# Substitutions in a minibinder against FAM72A

The target is the vertebrate protein FAM72A.

Target sequence: MSAGSWTFADRCVSVLFCKFCQQVLSSRGMKAVLLADAETDLYSTDLPPTSTVDFIGNCYHTEMCKCKLMNVACLKCGNVVGYHVIAPCKPCLFSCNNGHFWMFHSKAVFGIDRFDSSGMKLLLCS

Starting binder sequence: MKKKNEGILLEARKEKIGDKTFLHFTIEDEDGEIFETTYEVPEEYAEKALETIKKKTKESGKPLKVSVGLNPIPNVSYPLVLFIYSSN

Predicted structure:
């Protein structure tokens, strides 16, 4: 047991896939729901998916909290699949859930929960 | 010290104290300890948030395993997010 047990280390996670080309984007996906708008669904990961996505376009900021973001695209097909929080503002940093700063749009990405062969445990990130 | 915000969501409720509105999340962590985490929110937000949680719980068919917090989303003024483990 480690001090970092607040992450996905021992928890059920999803494998995330690009909807356009089915490339695996992340082995540690978590669904994220905006509470004020049930139709705004995202996925997040705390493991940088730098082998499967790359940054595209220019940095931009959220208007309200001055967080610096940059879009990411699937390396296989080139479609934009999400964004990365390059620099969170203080309120978001203090509220941060241990590095959930890689975000994927549910319109571009889908997730599948993984279990081991017994069906009793979820497969953790390997 | 990191604020506890992760586990099984047992209850979500709003509370109005004077002119302020709060959302309270009752969460059972991985060690079985029950704690509450709280966010001050606009009153209209609280009603929408409770509806969203009800919808997602119904879609899941079981209590949600969650982490709750603020996470930046473009073009959103109050980005309180529910990170859901193992949801289908």

Every structure and binding outcome described here is predicted by computer rather than measured.

## N71F and I84L

Binder loop residue N71 hydrogen-bonds to the backbone of target H100 and touches M103, while I84 pairs its backbone with target K31. What do phenylalanine and leucine do here?

Result: A predicted gain, making this candidate the baseline for comparison. F71 nestles among target V85, C96, F101 and M103, and L84 keeps its pairing while reaching target V33. Both plausibly bury more nonpolar surface, though neither is tested alone.

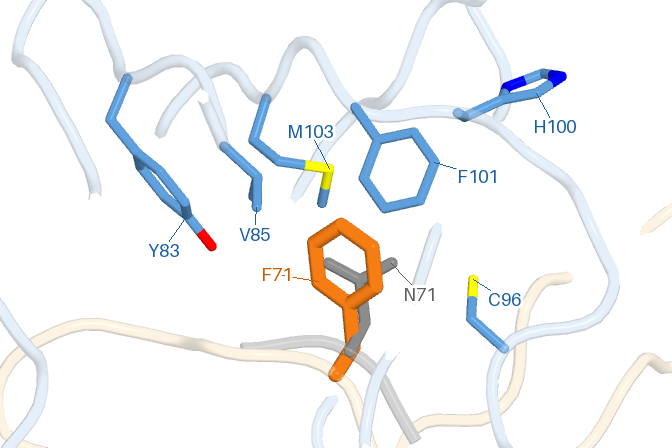
N71F, with the old side chain gray, the new one orange, and target residues including V85, F101 and M103 blue. These views use one predicted model apiece and draw its polar contacts as dashes; the description keeps to bonds found in a majority of the models.

## E6S, G7W, L84H and Y85D

E6 touches target F8, G7 has no steady partner, L84 meets target K31 and V33, and Y85 lies against target F8 and R11. How does replacing all four fare?

Result: The candidate is inferior by the score and is dropped. W7 reaches target W6 and D85 forms a salt bridge with target R11, but the pose shifts. Other contacts with target W6 and L35 disappear, perhaps outweighing the additions.

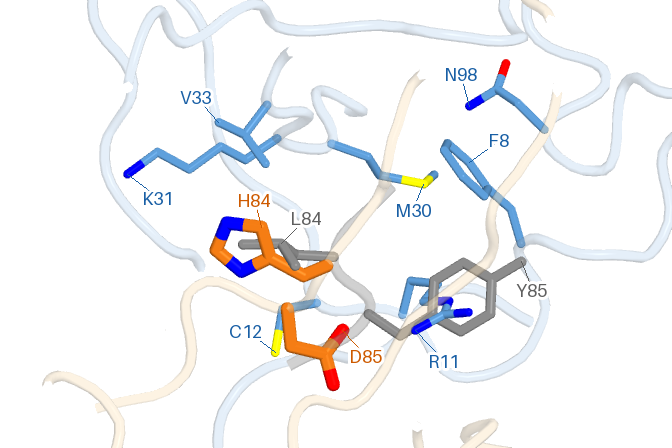
Y85D and L84H near target F8, R11, C12 and V33.

## N5I, E30R, A49S and S67A

N5 hydrogen-bonds to target N97, which S67 grazes. E30 touches target W6, and helix residue A49 touches target L35. What happens when polarity changes at these sites?

Result: A large predicted loss leaves the baseline in place. The binder cannot be positioned reliably, so contacts offer no explanation.

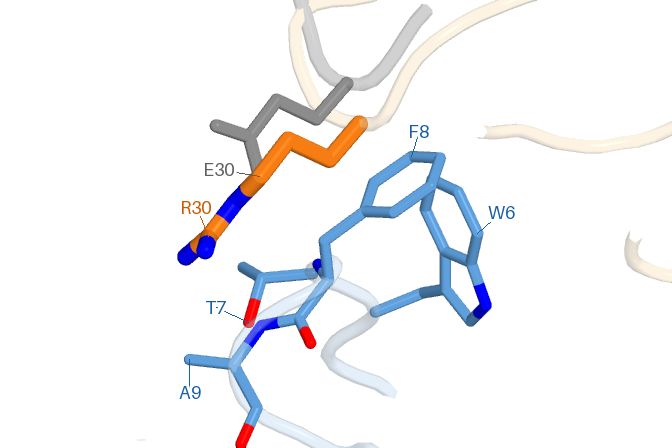
E30R, overlaid on the earlier pose, near target W6, T7 and F8.

## E30I and T52Y

E30 rests against target W6, while helix residue T52 touches target L35 and hydrogen-bonds to its backbone. How do isoleucine and tyrosine compare?

Result: The calculation disfavors them, and neither is kept. I30 still meets target W6. Y52 covers target V33, L35 and A38 but lacks the hydrogen bond. Its bulk may displace neighbors, since K56 and L84 both lose target V33.

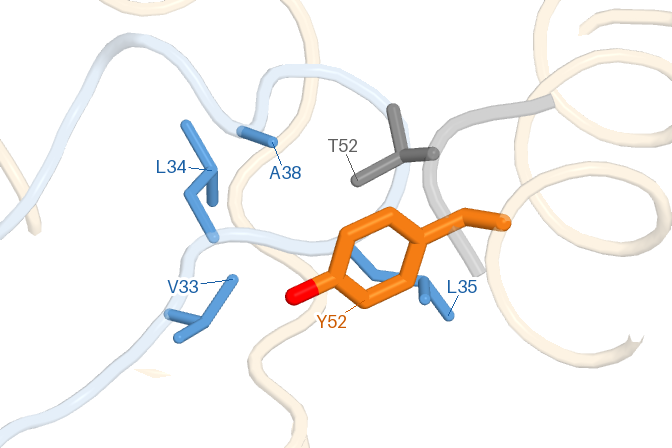
T52Y beside target V33, L35 and A38.

## K2P and I27L

Neither K2, near the binder's N-terminus, nor I27, in its second strand, steadily contacts the target. Do proline and leucine make a difference?

Result: The candidate is more likely to bind, by the model, and becomes the baseline. Neither new residue holds a target contact, although S86 now touches target C12. The effect may be indirect, through the binder's own fold.

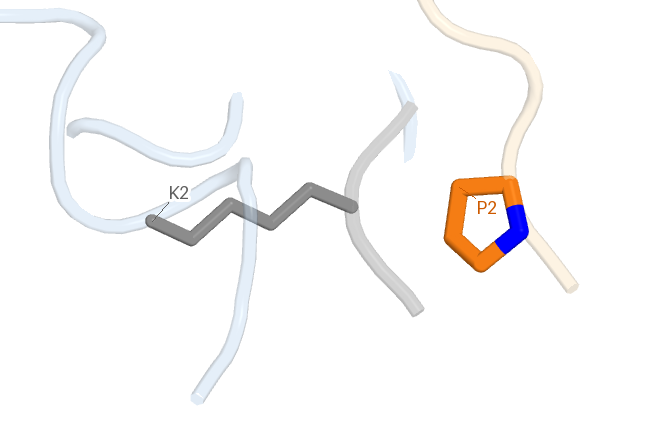
K2P, with the old binder overlaid on the new pose.

## F71Y and V81I

F71 sits among target V85, C96, F101 and M103, and V81 skims target A32 through L34. What comes of an added hydroxyl and a longer branch?

Result: A weaker binder is expected, so the baseline stays. I81 settles against target A32 and L34, but Y71 retains only target C96. The hydroxyl may be awkward to bury in this nonpolar pocket.

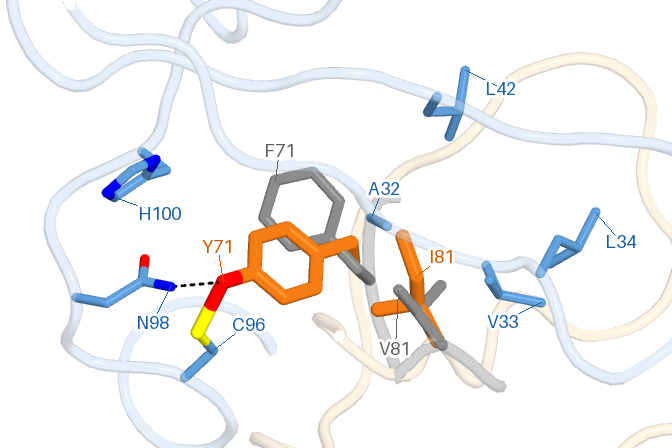
F71Y and V81I with target A32, L34, C96 and H100.

## T52R, L70S, L82V and F83I

T52 hydrogen-bonds to target L35, and L70's backbone to target S95. In the binder's last strand, L82 pairs with target V33, and F83 covers target M30 and A32. How does this combination compare?

Result: It is inferior by the score and is set aside. S70 keeps its bond and R52 bonds to target A36 instead. V82 loses its pairing and I83 moves to target L35, suggesting that the strand has slipped out of register.

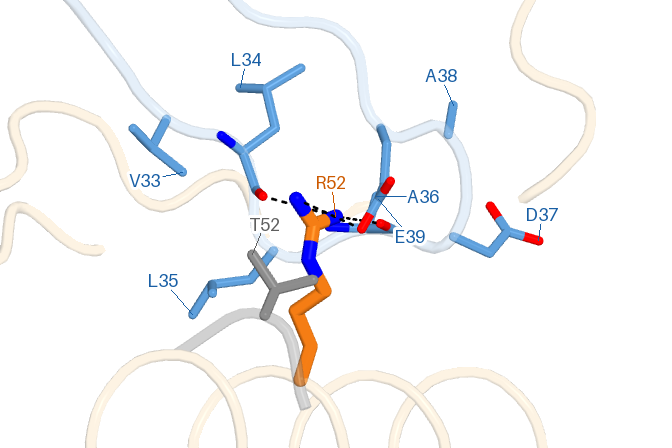
T52R alongside target L35, A36 and A38.

## F71Q and P72D

F71 occupies the pocket around target F101. P72 touches target C67, L69 and C92, and its backbone bonds to target Y83. What if both become polar?

Result: The candidate is far less likely to bind, by the model, and is discarded. No dependable arrangement emerges. A likely cause is the cost of stripping water from an amide and a charge in nonpolar surroundings.

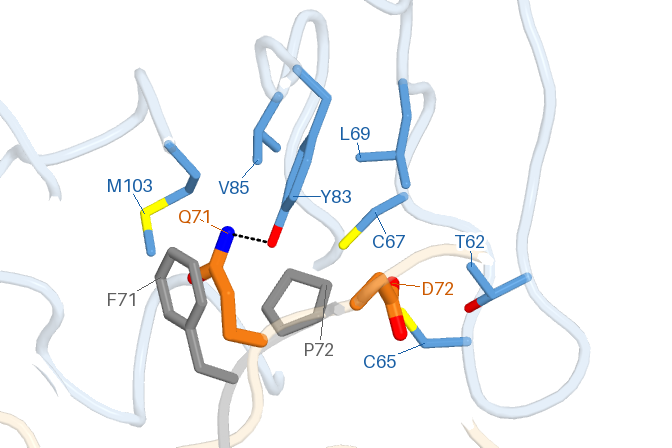
P72D and F71Q with target C67, L69, Y83 and M103.

## E6D, K56R, V76P and S86K

E6 hydrogen-bonds to target T7, K56 forms a salt bridge with target D41, and V76 and S86 touch target L34 and C12, respectively. Which way do these substitutions move the prediction?

Result: A predicted loss, and the baseline holds. R56 keeps the bridge and K86 gains a backbone bond to target D10. However, D6 disengages and P76 leaves target L34, which may cost more.

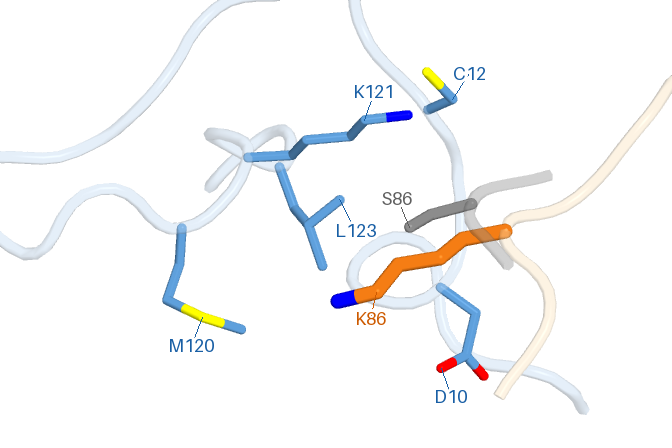
S86K near target D10, C12 and K121.

## P72W and Y85D

P72 fits against target C67, L69 and C92, while Y85 touches target T7, R11 and M30. What follows from adding an aromatic group at one site and removing one at the other?

Result: The pair is disfavored by the calculation and left behind. W72 reaches target V85, P88 and F101, but F71 loses that last partner, and D85 retains only target R11. Tryptophan may compete with its neighbor, or the missing tyrosine may be responsible.

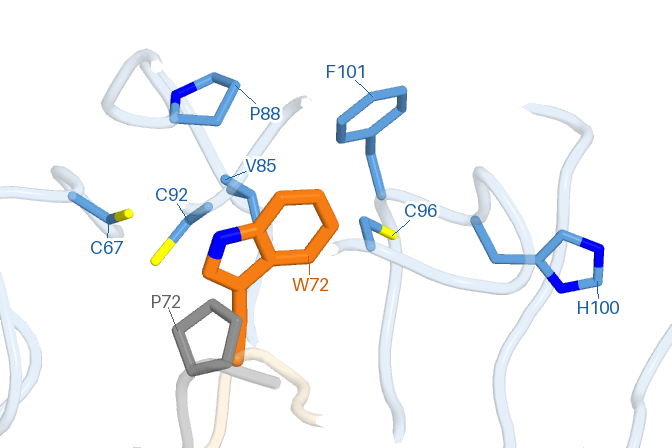
P72W among target C67, V85, P88, C92 and F101.

## P74S and L82F

Loop residue P74 lies against target Y60, L69 and Y83. L82 pairs with target V33 and touches target L35. How do serine and phenylalanine fare?

Result: This candidate is expected to be a weaker binder and is not kept. S74 retains only target Y60, suggesting that proline's ring fills useful space. F82 preserves its contacts but may crowd its neighbors, as F25 loses target L35 and L84 unpairs from target K31.

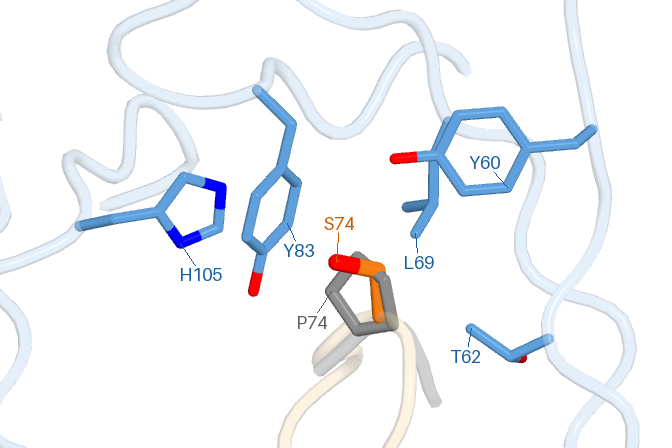
P74S facing target Y60, L69 and Y83.

## V68I and P79G

Strand residue V68 has no steady target contact, and loop residue P79 just brushes target L34 and M64. What do isoleucine and glycine bring?

Result: The candidate is superior by the score, and both substitutions carry forward. I68 grazes target S95 and G79 remains peripheral, so contacts explain little. Glycine might let the loop relax.

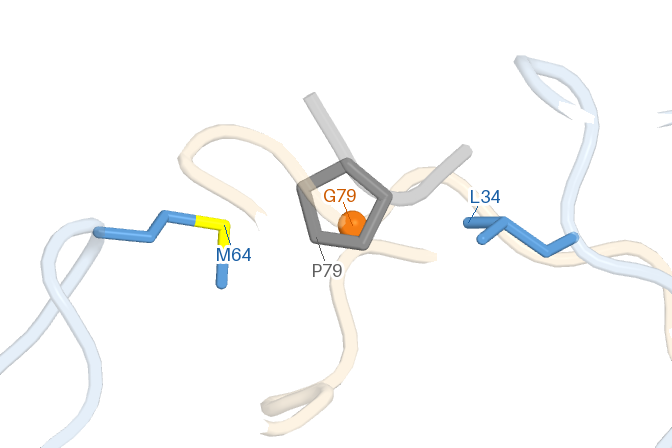
P79G near target L34 and M64.

## G79L and F83Y

G79 skims target L34 and M64, while F83 rests on target M30, A32 and S44. What happens when both residues grow?

Result: The calculation strongly disfavors the candidate, and the baseline stands. L79 meets target M64 and C65, but Y83 keeps only target A32, and K56 loses its bridge to target D41. Reduced loop freedom or a poorly accommodated hydroxyl could be responsible.

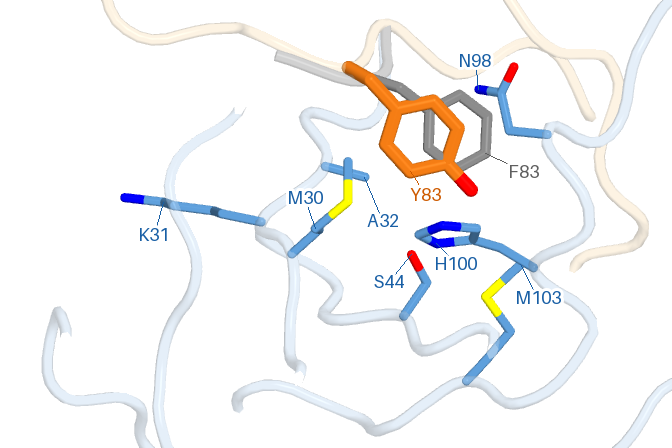
F83Y with target M30, A32 and S44.

## E6Y, F71Y, P72V and L82V

E6 touches target W6, F71 and P72 fill the hollow lined by target L69, V85 and F101, and L82 pairs with target V33. How does this set perform?

Result: A much weaker binder is expected, so nothing is adopted. V72 and V82 keep their backbone bonds and Y6 meets target T7, but the bridge to target D41 breaks. Y71 leaves target V85 and F101 and hydrogen-bonds to target S44, again suggesting that tyrosine fits this pocket poorly.

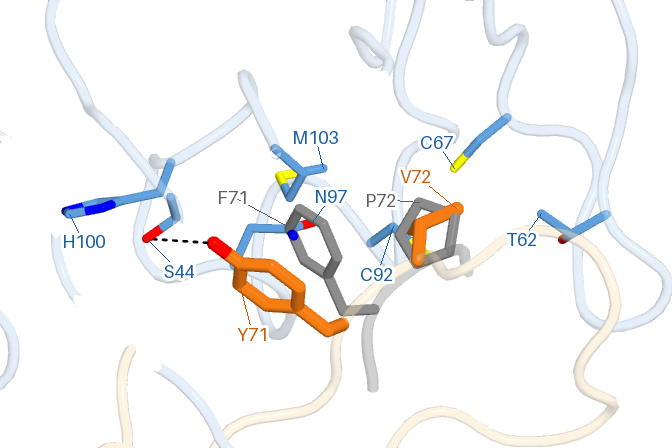
P72V and F71Y among target S44, C67, C92 and M103.

## L70K and S86Q

L70 touches target M64 and S95, while S86 touches target C12 and shares a backbone bond with target D10. What do long polar side chains change?

Result: The prediction is essentially unchanged, and the baseline remains. K70 keeps only a backbone bond to target S95, and Q86 merely grazes target C12. The lost contacts appear dispensable.

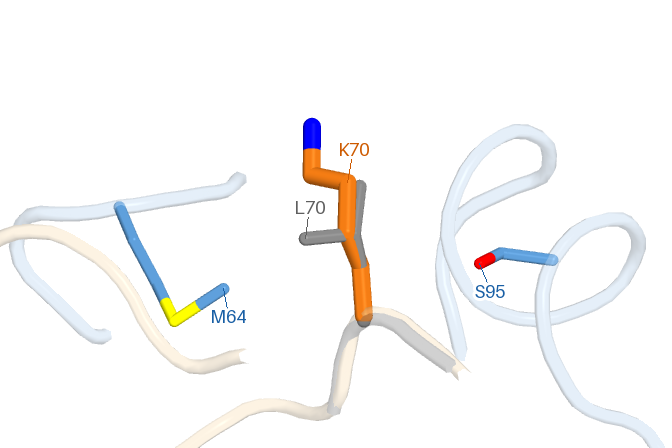
L70K beside target M64 and S95.

## K56R and L84Y

K56 bridges to target D41 and touches target V33, close to the like-charged target K31. L84 also lies against target K31 and V33. How do arginine and tyrosine compare?

Result: Binding is less likely, by the model, and the pair is dropped. The salt bridge and strand pairing survive, with added hydrogen bonds to target A38 and R11. Both residues leave target V33, however, and that nonpolar contact may matter more.

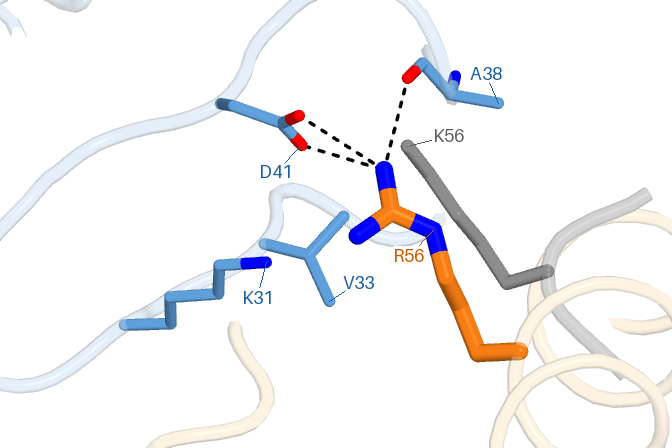
K56R near target K31, V33, A38 and D41.

## I73V and S86N

Loop residue I73 touches target L34, and S86 engages target D10 and C12. Where do valine and asparagine take the design?

Result: They bring a predicted gain and join the baseline. V73 still meets target L34, while N86 loses the backbone bond to target D10. K56 no longer sits near target K31, possibly easing repulsion, but the contacts give no clear explanation.

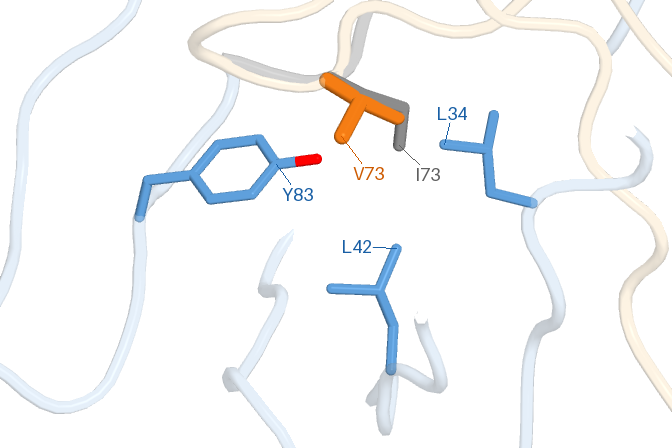
I73V with target L34, L42 and Y83.

## P2A and L84F

P2 now touches target N97, and L84 pairs with target K31 while touching target V33. What is the effect of alanine and phenylalanine?

Result: The candidate is about level by the score, so the baseline is retained. A2 meets target C96, and F84 adds target A32 to leucine's contacts. The ring seems tolerated without evident benefit.

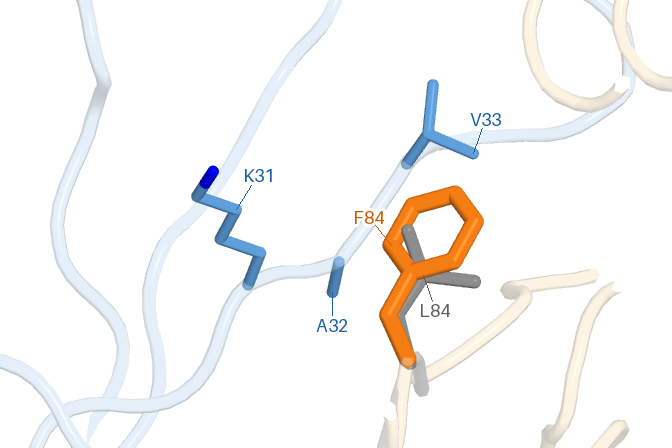
L84F against target K31, A32 and V33.

## K3R, N5T, Y45F and S67G

K3 and N5 hydrogen-bond to the backbone of target F94 and S95, respectively. Helix residue Y45 touches target A36, and S67 grazes target C96 and N98. What do these substitutions yield together?

Result: A stronger binder is expected, and all four are kept. R3 and T5 give up those bonds, but F45 reaches target L35 as well as A36, and K56 gains a hydrogen bond to target A38. A closer fit along the helix may explain the gain, though no substitution is isolated.

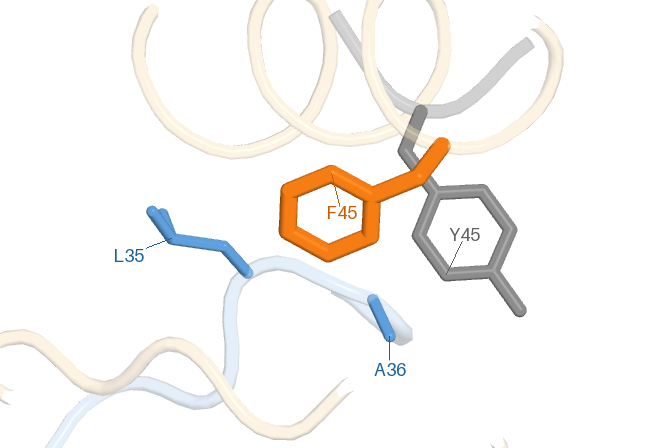
Y45F beside target L35 and A36.

## The resulting design

This last candidate is the best overall, with a confidently modelled interface and a large predicted gain over the start. It carries K2P, K3R, N5T, I27L, Y45F, S67G, V68I, N71F, I73V, P79G, I84L and S86N.

Final binder sequence: MPRKTEGILLEARKEKIGDKTFLHFTLEDEDGEIFETTYEVPEEFAEKALETIKKKTKESGKPLKVGIGLFPVPNVSYGLVLFLYNSN

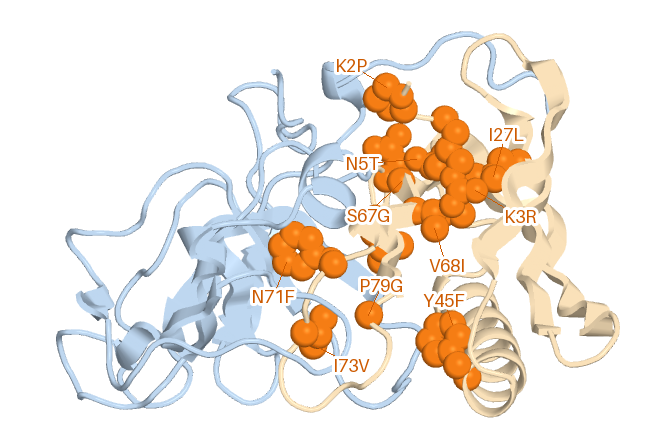
The final complex, with the target pale blue, the binder pale orange, and side chains that differ from the start as orange spheres.

## What FAM72A wants from a binder

The predictions favor a nonpolar binder loop: phenylalanine at 71 against target V85, F101 and M103, proline at 72 against target C67, L69 and C92, and proline at 74 against target Y60 and Y83.

They also favor a binder strand whose L80, L82 and L84 pair backbones with target L35, V33 and K31, preceded by glycine at 79. Aromatic F83 and Y85 cover target M30. Binder F25, F45, A49 and I53 surround target L35 with nonpolar surface, while the small, polar T52 bonds to its backbone and K56 supplies a positive charge for target D41.

The calculations disfavor candidates with polar groups at binder positions 71, 72 or 74, tyrosine at 83, aspartate at 85, bulky residues at 52, or replacements for P72 or L82. Because substitutions always come in groups, these preferences are inferences. Across them, added contacts seldom appear to compensate for disturbing the loop's fit or the strand's pairing.